# Mutating a minibinder against an AcrR family regulator

The binder covered a mostly helical surface of an AcrR family transcriptional regulator from Pseudomonadota. Small glycine and alanine residues lay there among leucines and charged side chains, with a short loop at one edge.

Target sequence: MKTETTSSHAKLSTPRGRPREFDMDEILDKAIPVFCSRGYHGTSINDLAEGMQLTVGSIYKAFKDKRGVFLAVLGRQSSQRGAELSQVLAAAQSGRDKVQAALVFYAELSHGSKGREGCLVVSTAVELAALDAEIGARAAEAMQGREALLNQLIRQGKSDGSIPPHIDSAATGRLLLCLLQGLRVVGKTGKTRKEMLAVVDAAMKILS

Starting binder, 69 residues: DEERRKREAYREYLRVKEEAKEEDLYAEVHPYAMEFLHRLDAGYSYRKVREALDAMRRALEEARRRARR

Predicted structure:
Amino acid sequence: MKTETTSSHAKLSTPRGRPREFDMDEILDKAIPVFCSRGYHGTSINDLAEGMQLTVGSIYKAFKDKRGVFLAVLGRQSSQRGAELSQVLAAAQSGRDKVQAALVFYAELSHGSKGREGCLVVSTAVELAALDAEIGARAAEAMQGREALLNQLIRQGKSDGSIPPHIDSAATGRLLLCLLQGLRVVGKTGKTRKEMLAVVDAAMKILS
Amino acid sequence: DEERRKREAYREYLRVKEEAKEEDLYAEVHPYAMEFLHRLDAGYSYRKVREALDAMRRALEEARRRARR
């Protein structure tokens, strides 16, 4: 055991003094690429044990089964994406600039090797929704949040003058949500950065 | 007891989420809602789940203050 005290405030159930440094998020971050490369149905519990660097017994104790791991992975990726997007949006000023920043954020995830390796955990969860209502509900929550955000940014743009007042914020927000999903899917086919940014440029013309 | 507290936290989450939706502040609160759900689903301790819920409530209060301007 290390003698150093952790400096992190994001601790899992740690005791006094030398907090346990077990970080569930770190473990789940190792599971994400396993699901991304093998797909949900192609992933075994042994594959997860290897990728997460845990014993099969530990996985069963923490997550019960592959489904439990996947549900936690879905939550981790959705939360991580939300946090990353919030940071990007904080650097932009107008509603229009924030919409552009959001589209660029997803375009940057959707080209080259990042695009091909990109994880479609939310899309997988949507496909699993017919078999598992809880997984479906989590996927829906993630998508509803992205839609609400885009709607809000458009309304901000209408209020601050950066987006024309005639733009239907709800319909356009939904349109842009569809585009974000499409960028992720199409990006797995090996698009260039220039090609993806051109899509963003075209989309921004809708707000004219 | 810990599971009971988590179930109570989930019910509070639902109320906070509904308030945010009714006030048209859901988008500002949503990242915090997702972190709460993540910690709940990943089996974090009640303390960690509670931290995320409290952050969500603070986000709603902050969004309310911004909206009043």

Every structure and binding outcome described here was computed, and none was measured. In each round, a script mutated the incumbent, meaning the best binder so far. The starting design made most of its contacts through its second helix.

## Round 1: Asp24 to Glu, Tyr26 to Leu, Ala42 to Leu, Ser45 to Ile

Binder Asp24 formed a salt bridge with target Arg155, while Tyr26 hydrogen-bonded to target Glu141 and lay against Gly145 and Ala148. Ala42 grazed target Met24, Leu28 and Ala72, and Ser45 had no steady partner.

Against the incumbent, predicted binding was far weaker, and the mutations were dropped. No reliable pose emerged, and the damage could not be traced to any one change.

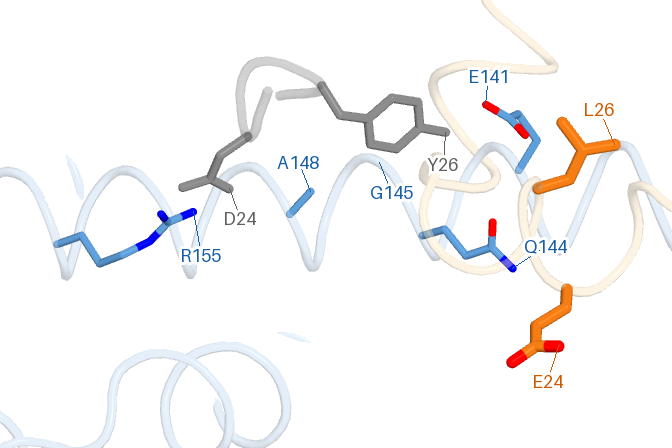
Tyr26 to Leu and Asp24 to Glu, overlaid on the earlier pose near target Glu141, Gly145 and Arg155, with old side chains gray, new ones orange and target residues blue. These views use one predicted model apiece and draw its polar contacts as dashes; the text goes by what most predictions agree on, which may be fewer bonds.

## Round 2: Ala52 to Glu

Ala52, in the binder's third helix, had no lasting contact with the target.

The binder bearing Glu52 was predicted to stick better and became the incumbent. The glutamate found no partner either, so any benefit was probably indirect, perhaps through the binder's own fold or charge.

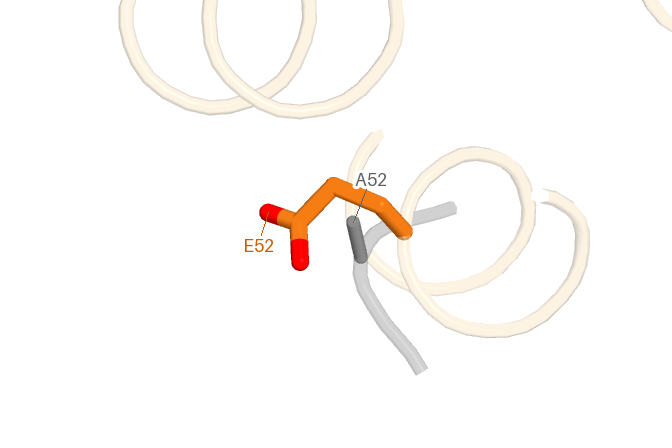
Ala52 to Glu, with no target residue near enough to draw.

## Round 3: His38 to Ser

His38, in the binder's second helix, hydrogen-bonded to target Asp25 and the backbone of Arg76, and rested on Gly75 and Arg76.

The mutation improved predicted binding and was kept. Ser38 gave up Asp25 but hydrogen-bonded to the backbone of target Ala72, packing against Ala72, Gly75 and Arg76. Binder Pro31 also gained a backbone hydrogen bond to target Ser79. A small polar side chain probably let the helices settle together more comfortably.

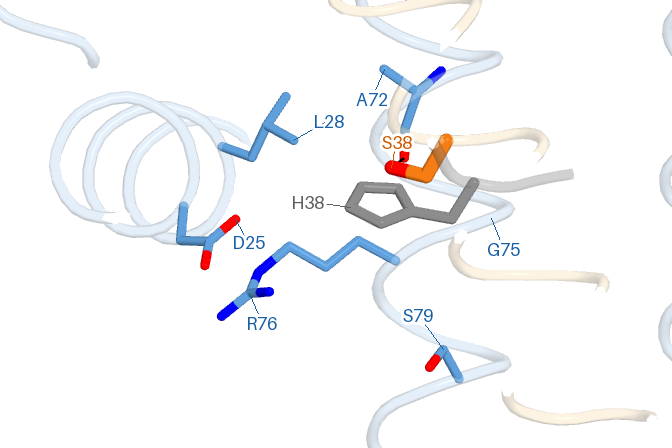
His38 to Ser, with target Asp25, Ala72, Gly75 and Arg76.

## Round 4: Pro31 to Tyr

Besides its backbone bond to target Ser79, binder Pro31 in the second helix sat against target Gly82.

The takeaway for Tyr31 was that predicted binding deteriorated, so proline stayed. The tyrosine touched target Ser79 and Ala83 but lost both the backbone bond and the Gly82 contact. Its ring was probably too large for such a close approach.

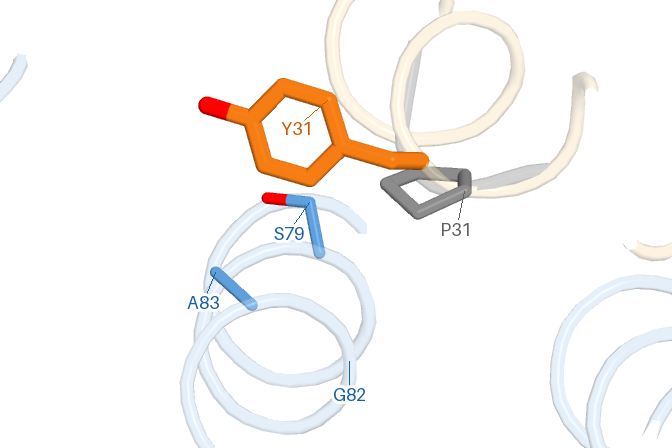
Pro31 to Tyr, beside target Ser79, Gly82 and Ala83.

## Round 5: Asp41 to Tyr

Asp41, late in the binder's second helix, touched target Leu71 and Ala72 and formed a salt bridge with Arg138, but also lay near the like-charged Glu134.

Compared with the incumbent, predicted binding was equivalent, and the mutation was not adopted. Tyr41 packed against all of those residues and hydrogen-bonded to Glu134 and Arg138. Relief from repulsion may have been offset by losing the salt bridge and other contacts, including binder Tyr26's bond to target Glu141.

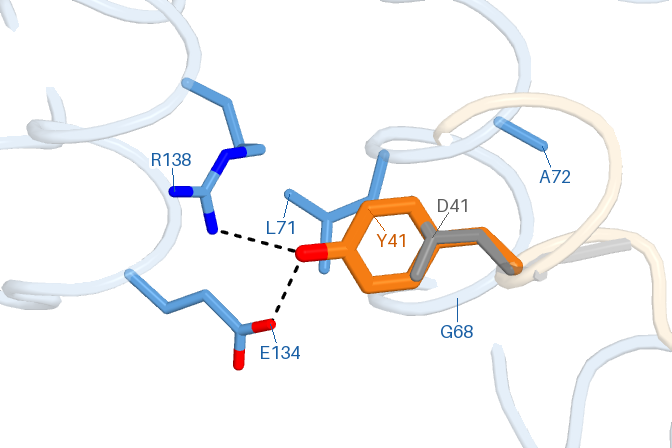
Asp41 to Tyr, among target Leu71, Ala72, Glu134 and Arg138.

## Round 6: Ala55 to Glu

Ala55, in the binder's third helix, had no regular partner on the target.

The binder bearing Glu55 was expected to stick about as well as the incumbent, which stayed. The new side chain also remained unengaged, consistent with a position outside the interface.

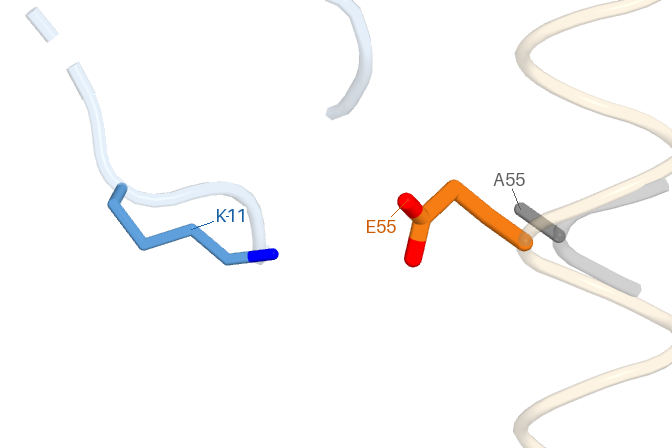
Ala55 to Glu, with target Lys11.

## Round 7: Lys48 to Arg

Lys48 reached from the binder's third helix to touch Glu21 in the target's loop.

The mutation had no clear effect on predicted binding and was set aside. Arg48 added a salt bridge to Glu21, as did binder Ser45 a backbone hydrogen bond. Polar contacts at an interface's edge compete with water, which may explain the lack of benefit.

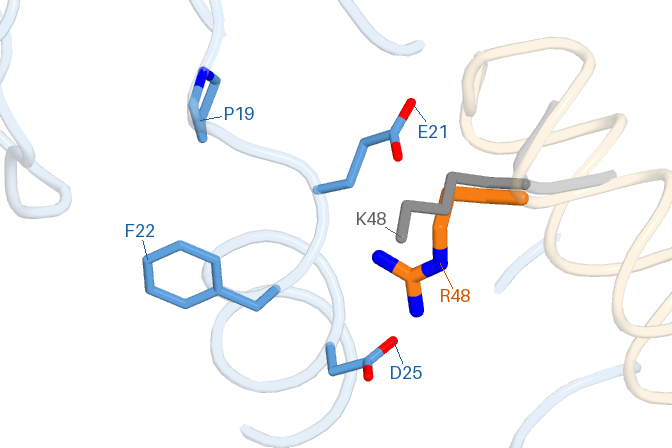
Lys48 to Arg, near target Pro19, Glu21, Phe22 and Asp25.

## Round 8: Glu28 to Ser

Glu28, early in the binder's second helix, hydrogen-bonded to target Gln152.

For Ser28, the takeaway was that computed binding held steady, and the incumbent remained. The shorter serine only brushed Gln152, suggesting that the bond had contributed little.

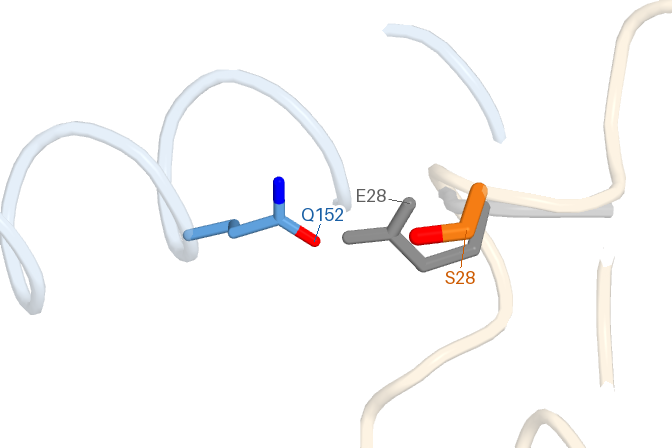
Glu28 to Ser, opposite target Gln152.

## Round 9: Lys21 to Arg, Glu28 to Ser, Glu35 to Lys, Leu37 to Pro

Binder Lys21, in the first helix, formed a salt bridge with target Glu141 and a hydrogen bond with Gln144. Glu28 bonded to target Gln152, Glu35 bonded to target Ser79 near the like-charged Asp25, and Leu37 leaned on target Arg138.

Relative to the incumbent, predicted binding was far weaker, and the set was discarded. Arg21 and Pro37 kept the old contacts, but Ser28 and Lys35 scarcely reached the target, and binder Ser38 lost its bond to target Ala72. Proline within a helix was a plausible cause, since it cannot donate a backbone hydrogen bond, but it was not tested alone.

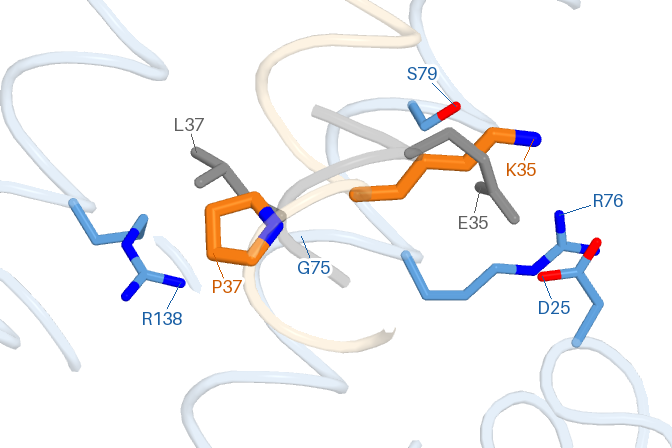
Glu35 to Lys and Leu37 to Pro, with target Asp25, Ser79 and Arg138.

## Round 10: Tyr13 to His

Tyr13, in the binder's first helix, only skimmed target Glu141.

The binder bearing His13 was predicted to stick far worse and was rejected. It had no dependable pose. So faint an original contact did not explain the loss, though the tyrosine may have supported the binder's own fold.

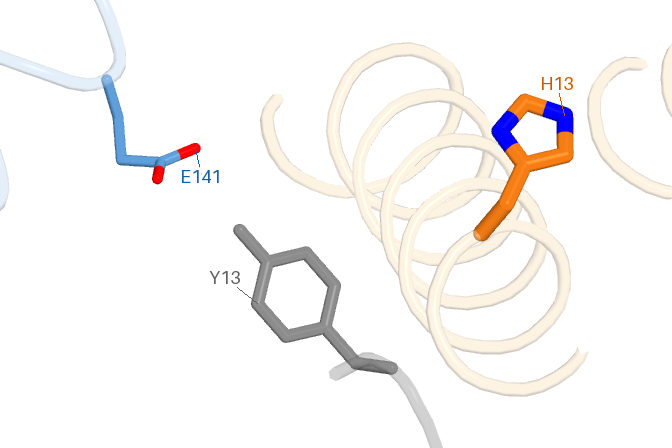
Tyr13 to His, overlaid on the earlier pose beside target Glu141.

## Round 11: Ala42 to Met

Ala42, at the end of the binder's second helix, nestled against target Met24 and Phe63.

The mutation greatly weakened predicted binding, so alanine stayed. The variant could not be placed with confidence. Although methionine matched the hydrophobic surroundings, there was probably too little room for it.

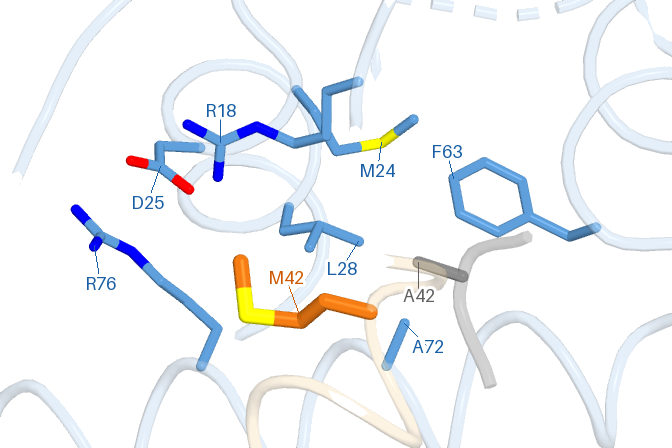
Ala42 to Met, among target Met24, Leu28, Phe63 and Ala72.

## Round 12: Asp24 to Glu, His30 to Asn, Asp41 to Glu, Tyr44 to Arg

Binder Asp24 now only grazed target Gln152 and Arg155. His30 bonded to the backbone of target Glu141 and covered Ala142 and Gly145. Asp41 paired with target Arg138 near Glu134, and Tyr44, in a loop, touched target Glu21 and Met24 and bonded to Asp25.

The takeaway was that predicted binding deteriorated sharply, and the incumbent stood. No trustworthy pose remained. Losing the rings at positions 30 and 44 may have cost packing, but the effects could not be separated.

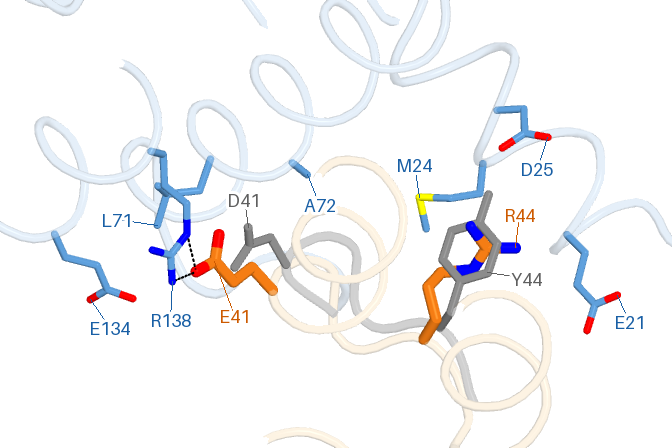
Asp41 to Glu and Tyr44 to Arg, with target Met24, Asp25, Glu134 and Arg138.

## Round 13: Ser38 to Val

Binder Ser38 hydrogen-bonded to the backbone of target Ala72 and fitted against Ala72, Gly75 and Arg76.

Versus the incumbent, modelled binding was weaker, and serine was retained. Val38 touched only Gly75, the pose shifted, and binder Pro31 lost its contacts with target Ser79 and Gly82. With histidine also inferior, this site appeared to prefer a side chain both small and able to hydrogen-bond.

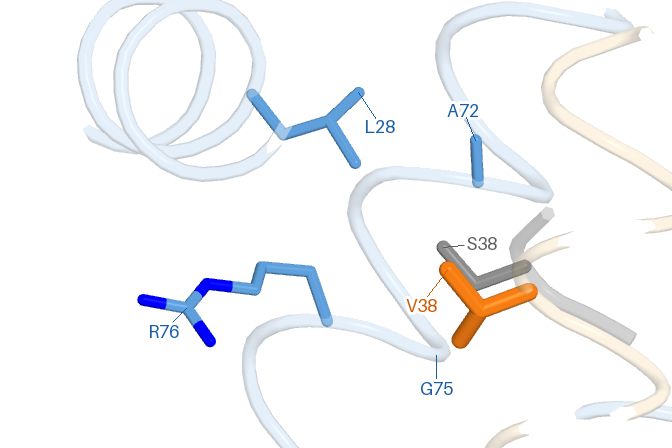
Ser38 to Val, facing target Ala72, Gly75 and Arg76.

## Round 14: Pro31 to Val, Asp41 to Tyr, Lys48 to Arg, Ala55 to Glu

Binder Pro31 contacted target Ser79 and Gly82, Asp41 lay by target Leu71, Ala72, Glu134 and Arg138, and Lys48 touched target Glu21. Ala55 had no steady contact.

The binder bearing these mutations was predicted to stick better and became the incumbent. Val31 preserved the Ser79 backbone bond and Gly82 packing that tyrosine had lost. Tyr41 again bonded to Glu134 and Arg138, Arg48 formed its salt bridge with Glu21, and Glu55 stayed unengaged. Those last three had each been neutral alone, but valine was never isolated, so the gain could have come from it or from the combination.

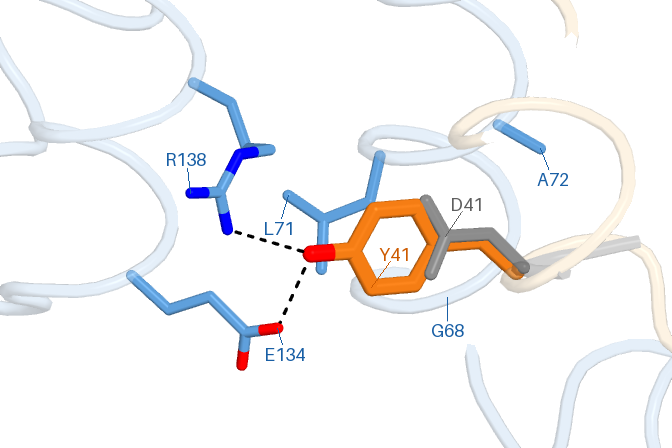
Asp41 to Tyr, surrounded by target Leu71, Ala72, Glu134 and Arg138.

## Round 15: Lys21 to Arg, Asp24 to Glu, Tyr41 to Lys, Tyr44 to Phe

Binder Lys21 bonded to target Gln144, and Asp24 brushed target Gln152 and Arg155. Tyr41 packed on target Leu71 and Ala72 while bonding to Glu134 and Arg138. Tyr44 touched target Glu21 and Met24 and bonded to Asp25.

Together, the mutations greatly weakened predicted binding and were dropped. The pose became uncertain. Lys41 may have been repelled by Arg138, and Phe44 lacked a hydroxyl for Asp25, but neither was shown to be responsible.

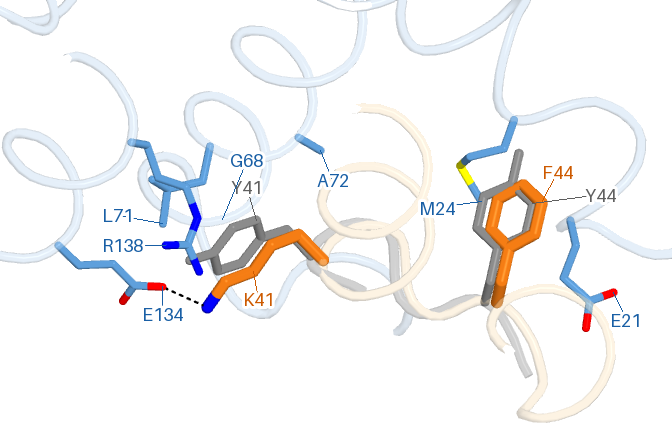
Tyr41 to Lys and Tyr44 to Phe, near target Glu21, Met24, Glu134 and Arg138.

## Round 16: Ala9 to Leu

Ala9, in the binder's first helix, made no persistent target contact.

The takeaway for Leu9 was that predicted binding deteriorated, and alanine was kept. Leucine did not engage the target either. Binder Ser38 and Tyr44 lost hydrogen bonds to target Arg76 and Asp25, respectively, but the contacts did not reveal how this distant change acted.

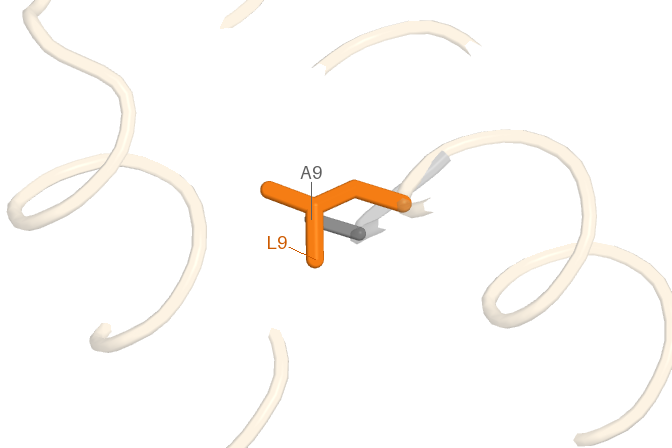
Ala9 to Leu, with no target residue within drawing range.

## Round 17: Tyr13 to Trp, Lys17 to Arg, Tyr26 to Asp, Ala42 to Leu

Binder Tyr13 now hydrogen-bonded to target Glu141, and Lys17 formed a salt bridge with it, close to the like-charged Arg138. Tyr26 lay on target Gln144 and Gly145, and Ala42 on target Phe63.

Against the incumbent, predicted binding was far weaker, and nothing was carried forward. No convincing pose was found. Positions 13 and 42 had each proved sensitive alone, making them suspects, although the cause remained unresolved.

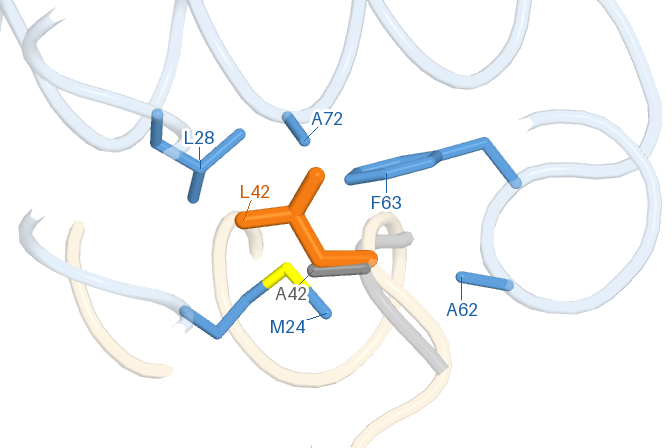
Ala42 to Leu, overlaid on the earlier pose near target Met24, Leu28, Phe63 and Ala72.

## Round 18: Arg47 to Ser

Arg47, in the binder's third helix, had no stable contact with the target.

The binder bearing Ser47 was expected to stick about as well as the incumbent, which stayed. Serine likewise found no partner. Neighboring Arg48 lost its salt bridge to target Glu21, again suggesting that this pair mattered little.

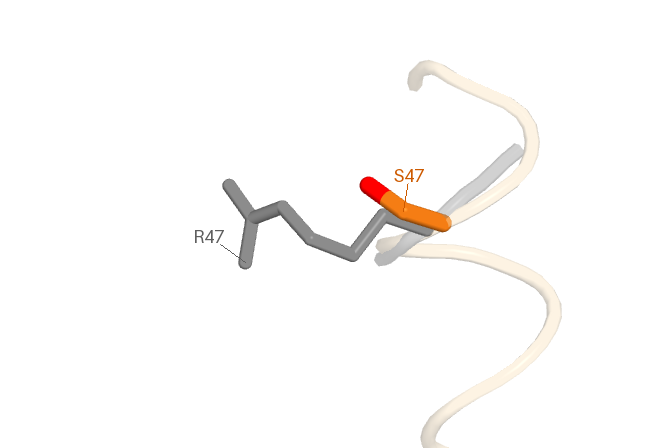
Arg47 to Ser, with no target residue close enough to show.

## The resulting design

The best design came from round 14 and carried Pro31 to Val, His38 to Ser, Asp41 to Tyr, Lys48 to Arg, Ala52 to Glu and Ala55 to Glu. It had a confidently modelled interface and far better predicted binding than the start.

Final binder: DEERRKREAYREYLRVKEEAKEEDLYAEVHVYAMEFLSRLYAGYSYRRVREELDEMRRALEEARRRARR

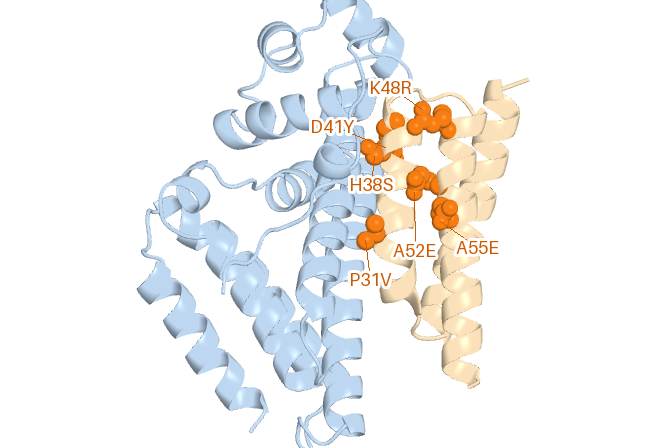
The final complex, with the target pale blue, the binder pale orange and side chains that differ from the start as orange spheres.

## What this target wanted from a binder

The predictions favored a second helix lying close against the target, with compact side chains at the tight spots: serine at binder position 38 for the backbone of target Ala72 and Arg76, alanine at 42 against target Phe63, and valine or proline at 31 over target Gly82. Binder His30, Met34 and Leu37 supplied packing around target Arg138 to Gly145, though none was mutated alone.

Around that core, the favored design used tyrosines for packing and hydrogen bonding: Tyr41 with target Glu134 and Arg138, where aspartate did about equally well in a direct comparison, and Tyr44 with target Met24 and Asp25. Binder Tyr13 and Lys17 met target Glu141. Glutamate at 52 was favored despite having no steady contact, while positions 28, 47, 48 and 55 tolerated the single changes tried.

The predictions argued against bulk at 31, 38 and 42, histidine at 13 and leucine at 9. Proline at 37 and glutamate at 24 were also suspect, but appeared only alongside other mutations.